# Minibinder variants against a Hymenobacter DUF4142 protein

The target is a DUF4142 domain-containing protein from Hymenobacter.

Target sequence: MKHFLLLLTAGLFTASAAFAQQTPPASRPRTTTTSKTTTTSKTTASVERDLRDFSDWVNAKLDQAEVSVRREMPRITAEYDRQSKRLDQAVDSLSVEGKREYATQKKRYANWSARQDSLNKAARRPETVQQSQRRLLGEDVVISRARATELPDLYFRLVETMRTERKNWTQTDWSAASAVLTNLNARYEQLRDQLPLEERLRIRSLQGEFRTLEKARDVKDVMNE

Starting binder sequence: PPLTEAEKQQIFESVREVVKIVRRDNPDLSREQVKDIIQVFADEYPDNPGLYDYLLGRLPLIM

Computed backbone of the complex, before any changes:
Amino acid sequence: MKHFLLLLTAGLFTASAAFAQQTPPASRPRTTTTSKTTTTSKTTASVERDLRDFSDWVNAKLDQAEVSVRREMPRITAEYDRQSKRLDQAVDSLSVEGKREYATQKKRYANWSARQDSLNKAARRPETVQQSQRRLLGEDVVISRARATELPDLYFRLVETMRTERKNWTQTDWSAASAVLTNLNARYEQLRDQLPLEERLRIRSLQGEFRTLEKARDVKDVMNE
Amino acid sequence: PPLTEAEKQQIFESVREVVKIVRRDNPDLSREQVKDIIQVFADEYPDNPGLYDYLLGRLPLIM
């Protein structure tokens, strides 16, 4: 974001100028610039090489098969960030054609990356509410219509699923289970006066167990111990 | 209606059983987590505001 704004706010050709203004007063060539860029490696030739490497890399990624891309996407994103950060810092050293090529390749990558994200979301299609309930409760049920006599067993099924599976649950799984608990709690408040004391205590026991284990899921402790 | 001593004892036993179940898989269960369990049970009896303190006073027997 910040780098993007810096790059583009100017189109910064504003400095002003006519385009002699790539650097207006550097009318005198800094004939020693090439020799003086040892610390930054920002000679025009090195930056143009970095751009060519970036372009070749982008082309190669766009040609990869979708299956291998999905698995490698974190690594690809990190490499893109590394290369684009380097070029962003040196964009003023690019020719007009180099700047255009860089902008083109960034746009191509952004479009490709967005398409890969859309394909990944489609492949990971989230469960519907009904699918989550079936998995977590072991049956199809409309919680908002559950009878008072059914409610303790529904709580038990949710908690039993948690006891069995929680060590393998992702954050998405916990969120789905928490949503089911929320729906059960809402129904319970409608029905609690119809339940005897022992069943209300059973429900509170199951609620307490769920909330406590949910809090104890601190990634490291839950996963390692 | 006010909870009888028998009912308070039944609630205490339920809290202790839940803590036992949870501690089996979570041996590092903290005092604050046990207080959260106590609050869940106390929320069932809003007409009995002393229930939380009754259960908290028995924390050593629950832990």

All structures and all shifts in binding described here come from prediction, not measurement.

1. What happens when F41L puts a leucine in the binder's second helix? Result: a predicted loss, so F41 stays. The phenylalanine ring rests against target L201, R204 and S205, whereas the leucine variant cannot be placed on the target with confidence. Leucine is also hydrophobic, which suggests that the ring's size or flat shape matters here.

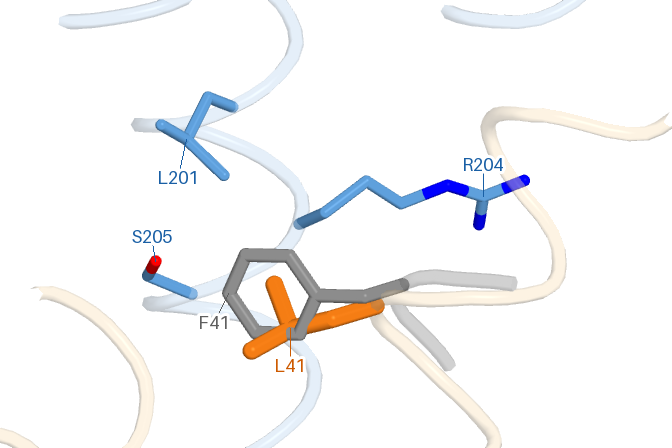
F41L beside target L201, R204 and S205, with the old side chain in gray, the new one in orange and target residues in blue. Throughout, dashed lines are the polar contacts of just the one model drawn; a bond that most other predictions lack is treated as absent in the text.

2. How does the binder fare with D25F in its first helix? Result: a large predicted gain, and the change is carried forward. The aspartate only grazes target R166. Phenylalanine settles against target R163 and L213 and makes a backbone hydrogen bond with R166. The ring probably covers nonpolar surface on the leucine and the arginine's stem that a short, charged side chain cannot use.

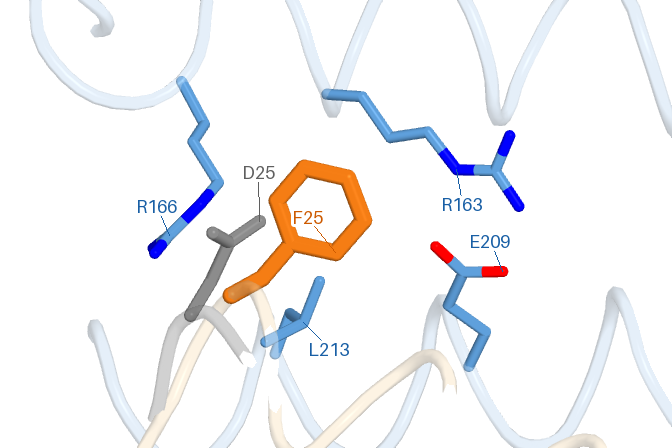
D25F among target R163, R166, E209 and L213.

3. What does a positive charge do in the second helix, through F41R? Result: the modelled interaction gets much weaker, and the change is dropped. With the ring that lay against target L201, R204 and S205 gone, no reliable binding arrangement emerges. Arginine would bring charge to a leucine's surface and could repel R204, which may make it a poor substitute.

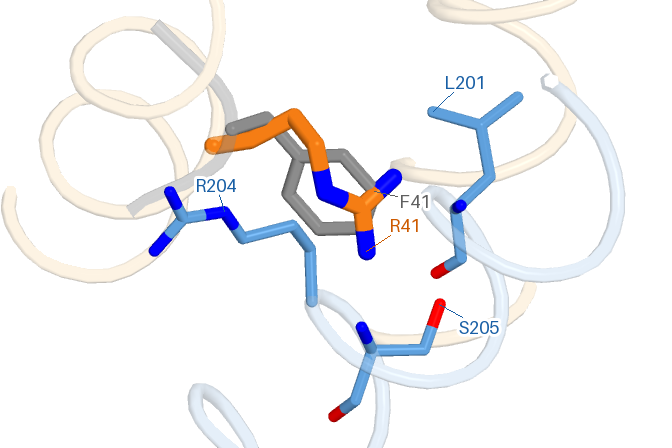
F41R overlaid on the earlier design's pose, with target L201, R204 and S205.

4. What follows when E44Q turns an acid in the second helix into an amide? Result: the variant underperforms by a wide margin in silico, so E44 remains. The glutamate forms salt bridges with target R192, R200 and R204 and a hydrogen bond with Y188. The glutamine variant's placement is uncertain. Since the two side chains are nearly the same shape, the missing negative charge is the likely cause.

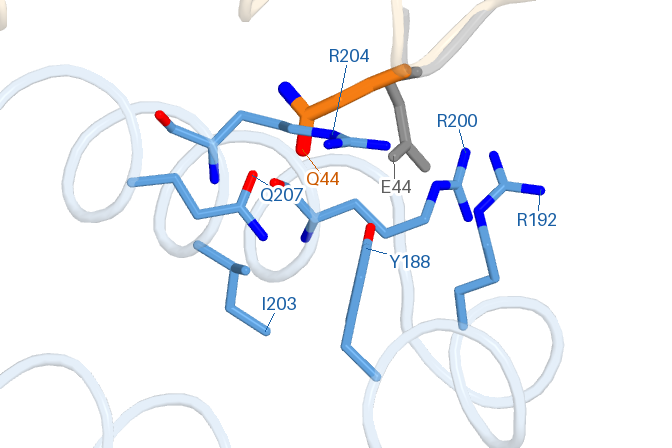
E44Q superimposed on the earlier design's pose, near target Y188, R192, R200 and R204.

5. How does the first helix respond to V22Y? Result: the change is computed to be strongly unfavorable and is set aside. Valine fits against target E209 and T212, while the tyrosine variant has no dependable pose. The space facing the target helix may be too shallow for a large ring.

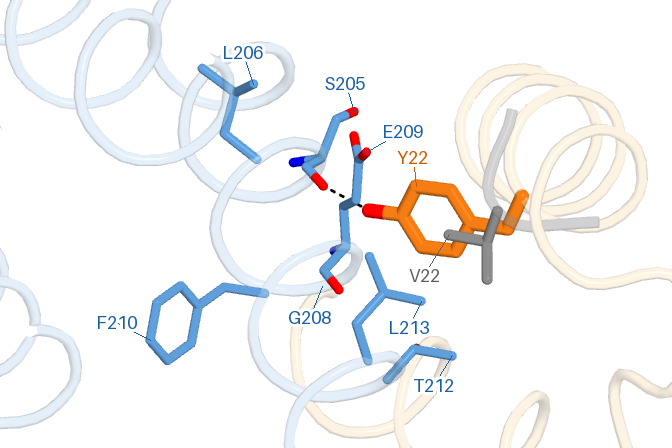
V22Y with the target stretch that includes G208, E209, T212 and L213.

6. What is the effect of Y45Q, in the loop after the second helix? Result: the variant outperforms the best design so far in silico and replaces it. Tyrosine leans on target L197, while glutamine only brushes L197 and R200. Meanwhile, binder E7 gains contact with L197 and binder Q10 loses it. This small rearrangement does not clearly explain the gain.

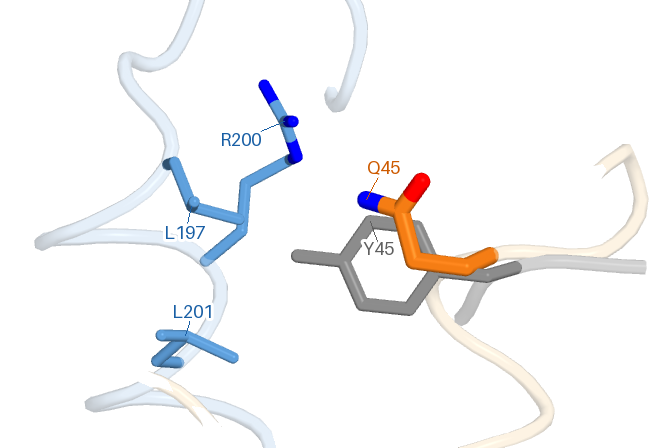
Y45Q next to target L197, R200 and L201.

7. With D25F and Y45Q in place, what does V40M do in the second helix? Result: a large predicted loss, so valine is retained. Valine sits against target R204 and G208. Methionine makes a backbone hydrogen bond with R204 and spreads across Q207, G208 and R211, but binder Q10 loses contact with target L201. A glycine lets helices approach closely, and the longer side chain may disturb that fit.

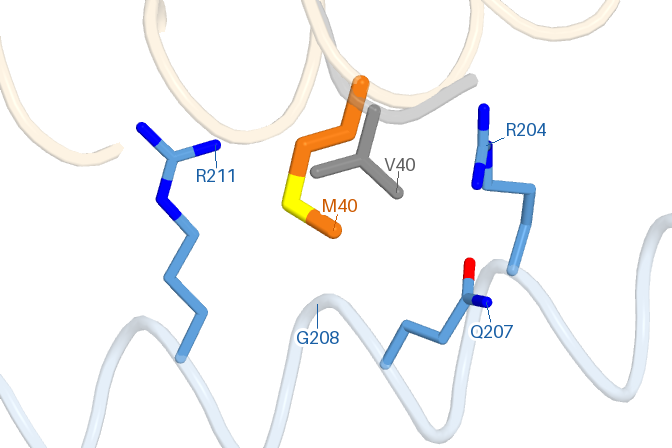
V40M facing target R204, Q207, G208 and R211.

8. What comes of lengthening an acid in the second helix with D43E? Result: the modelled interaction is about the same, and D43 stays. Aspartate has only marginal contact with target R204, and glutamate makes a backbone hydrogen bond with it. That bond apparently adds little.

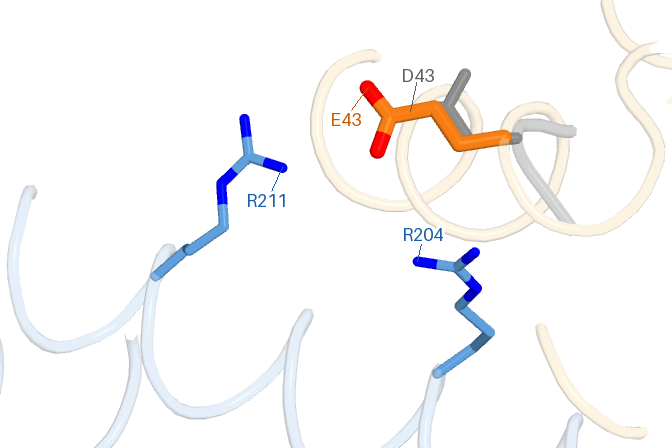
D43E alongside target R204 and R211.

9. How does E44Q behave now that its binder neighbor is Q45? Result: the change is computed to be highly unfavorable and is not kept. Glutamate still pairs with target R192, R200 and R204 and hydrogen bonds to Y188, and the amide variant again cannot be positioned reliably. The charge seems just as necessary beside the altered loop.

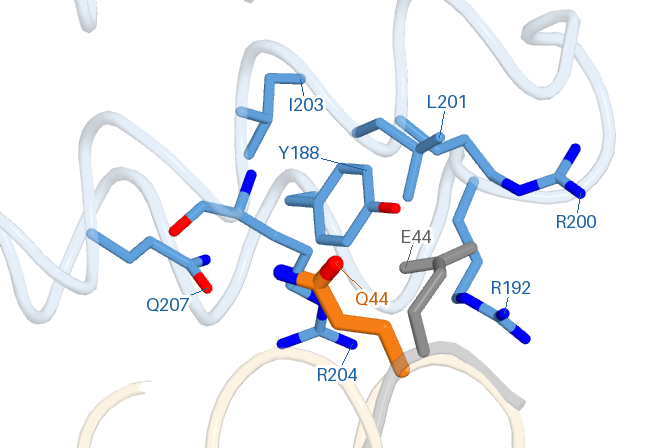
E44Q laid over the earlier design's pose, with target Y188, R192, R200 and R204.

10. What happens when Q10N shortens an amide in the first helix? Result: the modelled interaction becomes far weaker, so Q10 is kept. Glutamine lies against target L201, which asparagine scarcely reaches. The side chains differ by a single methylene group, so reach may matter, although the loss is large for so modest a shift in contact.

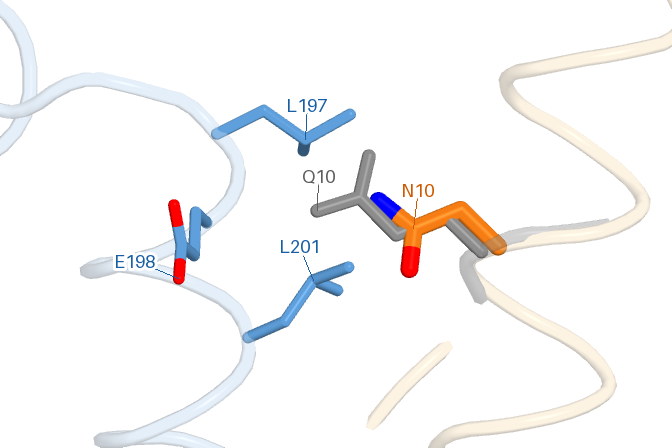
Q10N near target L197, E198 and L201.

11. How does the design fare with V18K in the first helix? Result: it underperforms severely in silico, and V18 remains. Valine nestles against target S205 and E209, while the lysine variant finds no convincing position. Lysine could in principle pair with E209, but a long, charged side chain probably fits badly where the helices meet.

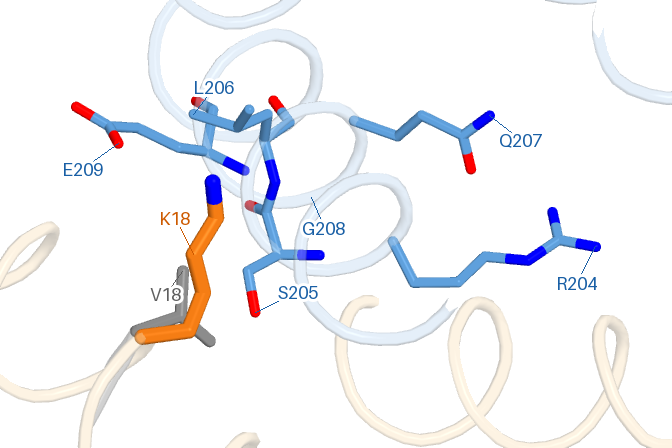
V18K placed on the earlier design's pose, along target R204 through E209.

12. What does an aromatic ring do in the first helix, through Q10Y? Result: a large predicted loss, and the change is discarded. Glutamine contacts target L201, but tyrosine meets target V219, V222 and M223, with the binder in a different pose. These contacts therefore do not add to the existing interface. Together with round 10, this suggests that glutamine's size suits the original site.

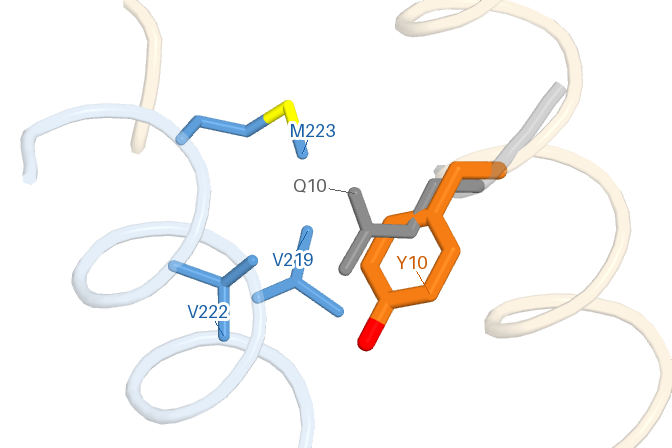
Q10Y with target V219, V222 and M223, the old binder overlaid on the new pose.

13. What follows from N26L, in the loop after the first helix? Result: the modelled interaction gets stronger, making this the best design so far. Asparagine only skims target L213 and A216, whereas leucine fits against both and against T212. It plausibly extends the hydrophobic patch formed by neighboring binder F25, which also contacts target L213.

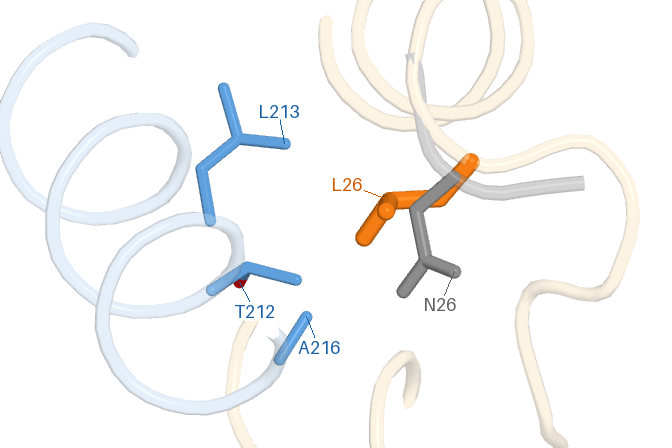
N26L beside target T212, L213 and A216.

14. With L26 carried forward, how does L29P affect the same loop? Result: no clear predicted gain or loss, so L29 stays. Leucine makes glancing contact with target T212, and proline has no consistent contact with the target. Binder L26 also loses its packing against T212. Position 29 appears to contribute little directly.

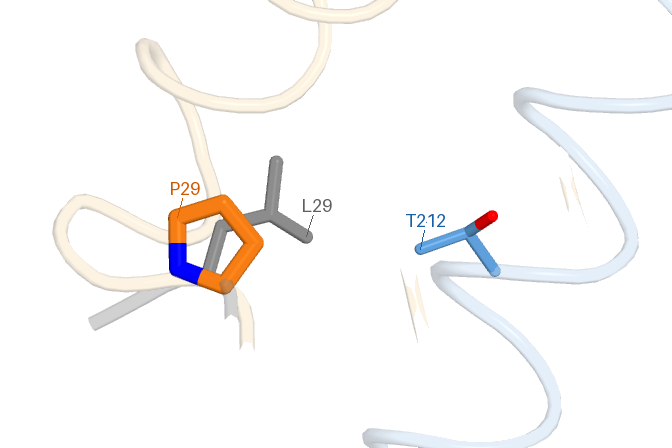
L29P shown with target T212.

15. What does D43E do in the design that now includes L26? Result: it performs about equally in silico and is not adopted. Where aspartate hardly meets target R204, glutamate now forms salt bridges with R204 and R211 and a backbone hydrogen bond with R204. Binder L26, however, loses contact with target T212. The effects may cancel, or salt bridges at the edge of the site may be worth little in water.

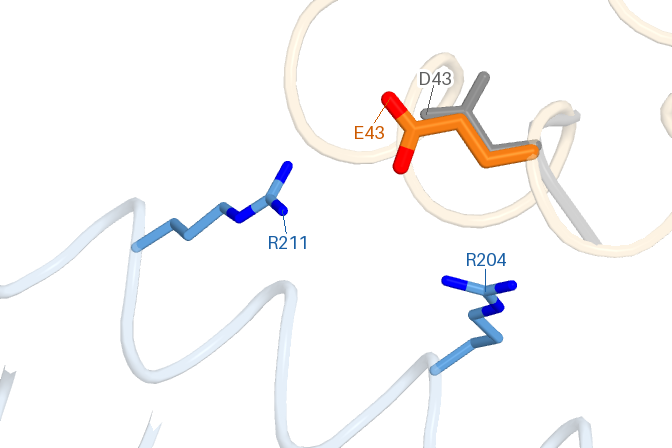
D43E with target arginines R204 and R211.

16. How does E44Q fare in this same design? Result: a large predicted loss, and E44 is retained. This time the variant has a pose to examine. Glutamine hydrogen bonds to target R192 and rests against R204, but the salt bridges to R192, R200 and R204 are gone, as is the hydrogen bond to Y188. Binder Q10 also loses contact with target L201. As in rounds 4 and 9, a neutral amide seems unable to replace the charge.

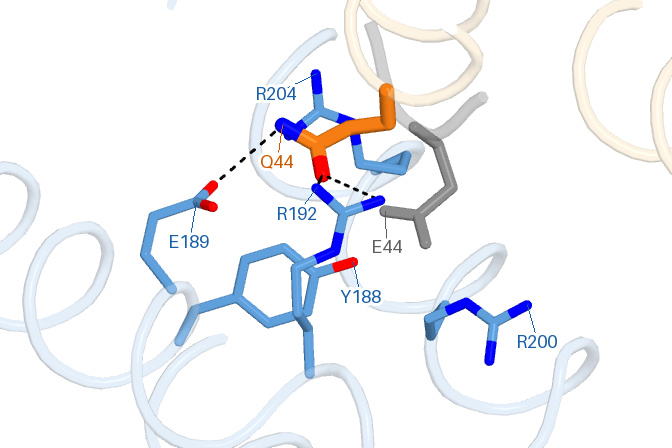
E44Q among target Y188, E189, R192, R200 and R204.

17. What happens when D43N removes the charge one position earlier? Result: the change is computed to be roughly neutral, and D43 stays. Both side chains make only faint contact with target R204, and binder I37 loses its packing against target T212 at no evident cost. The contrast with binder E44 suggests that an acid's value depends on exactly where it points.

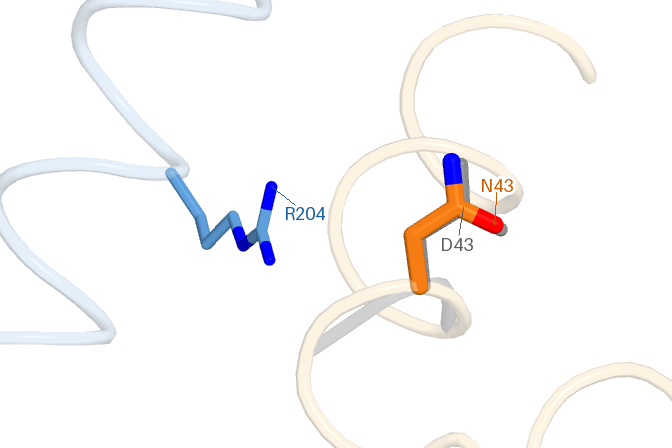
D43N next to target R204.

18. What is the effect of Q33N in the second helix? Result: the modelled interaction is essentially unchanged, so Q33 is kept. Glutamine lightly brushes target T212 and A216. Asparagine sits more firmly against T212 while binder I37 loses its contact there, so one contact may simply replace another.

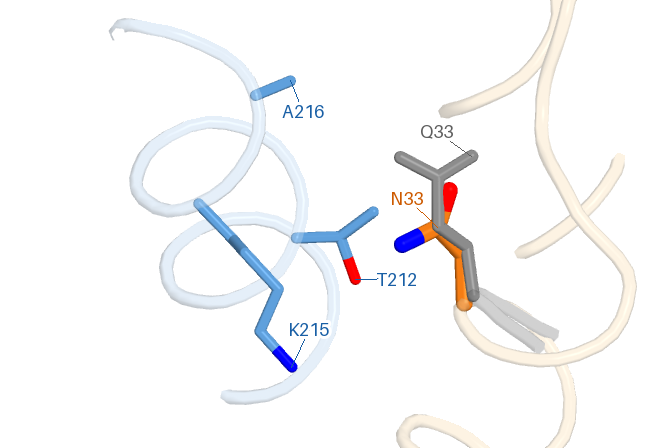
Q33N near target T212, K215 and A216.

The best design overall comes from round 13 and carries D25F, N26L and Y45Q. It far outperforms the starting binder in silico, and its interface is predicted with confidence.

Final binder sequence: PPLTEAEKQQIFESVREVVKIVRRFLPDLSREQVKDIIQVFADEQPDNPGLYDYLLGRLPLIM

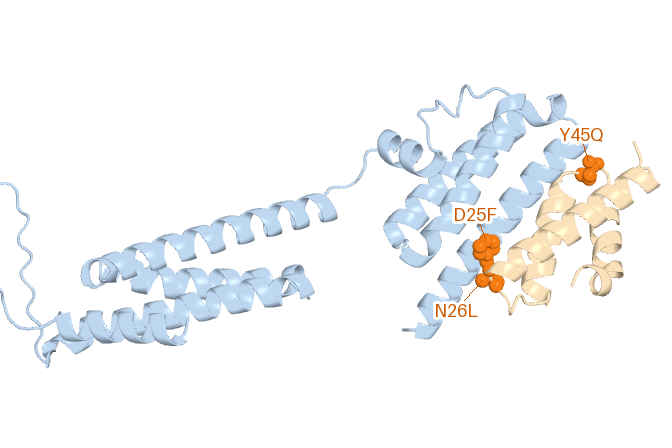
The whole final complex, with the target in pale blue, the binder in pale orange and the side chains that differ from the start as orange spheres.

What does this target want from a binder? The predictions favor a negative charge at binder position 44, where glutamate meets target R192, R200 and R204 and hydrogen bonds to Y188. Nearby, they favor phenylalanine at binder position 41, over target L201, R204 and S205, and glutamine at binder position 10, long enough to reach L201. Compact valines at binder positions 18, 22 and 40 suit the target helix from R204 to T212.

Toward the other end of the site, the predictions favor hydrophobic side chains, with binder F25 against target R163 and L213 and binder L26 against target T212, L213 and A216. Glutamine is preferred to tyrosine at binder position 45, for reasons that remain unclear. Binder E7, I11, S14 and I37 also pack against the target, and binder D36 forms a salt bridge with target K215, but no round tests these positions.

The predictions argue against neutralizing binder E44, replacing F41 with leucine or arginine, putting long or bulky side chains in place of those valines, and exchanging Q10 for asparagine or tyrosine. The changes tried at binder positions 29, 33 and 43 make little computed difference, even when they add salt bridges.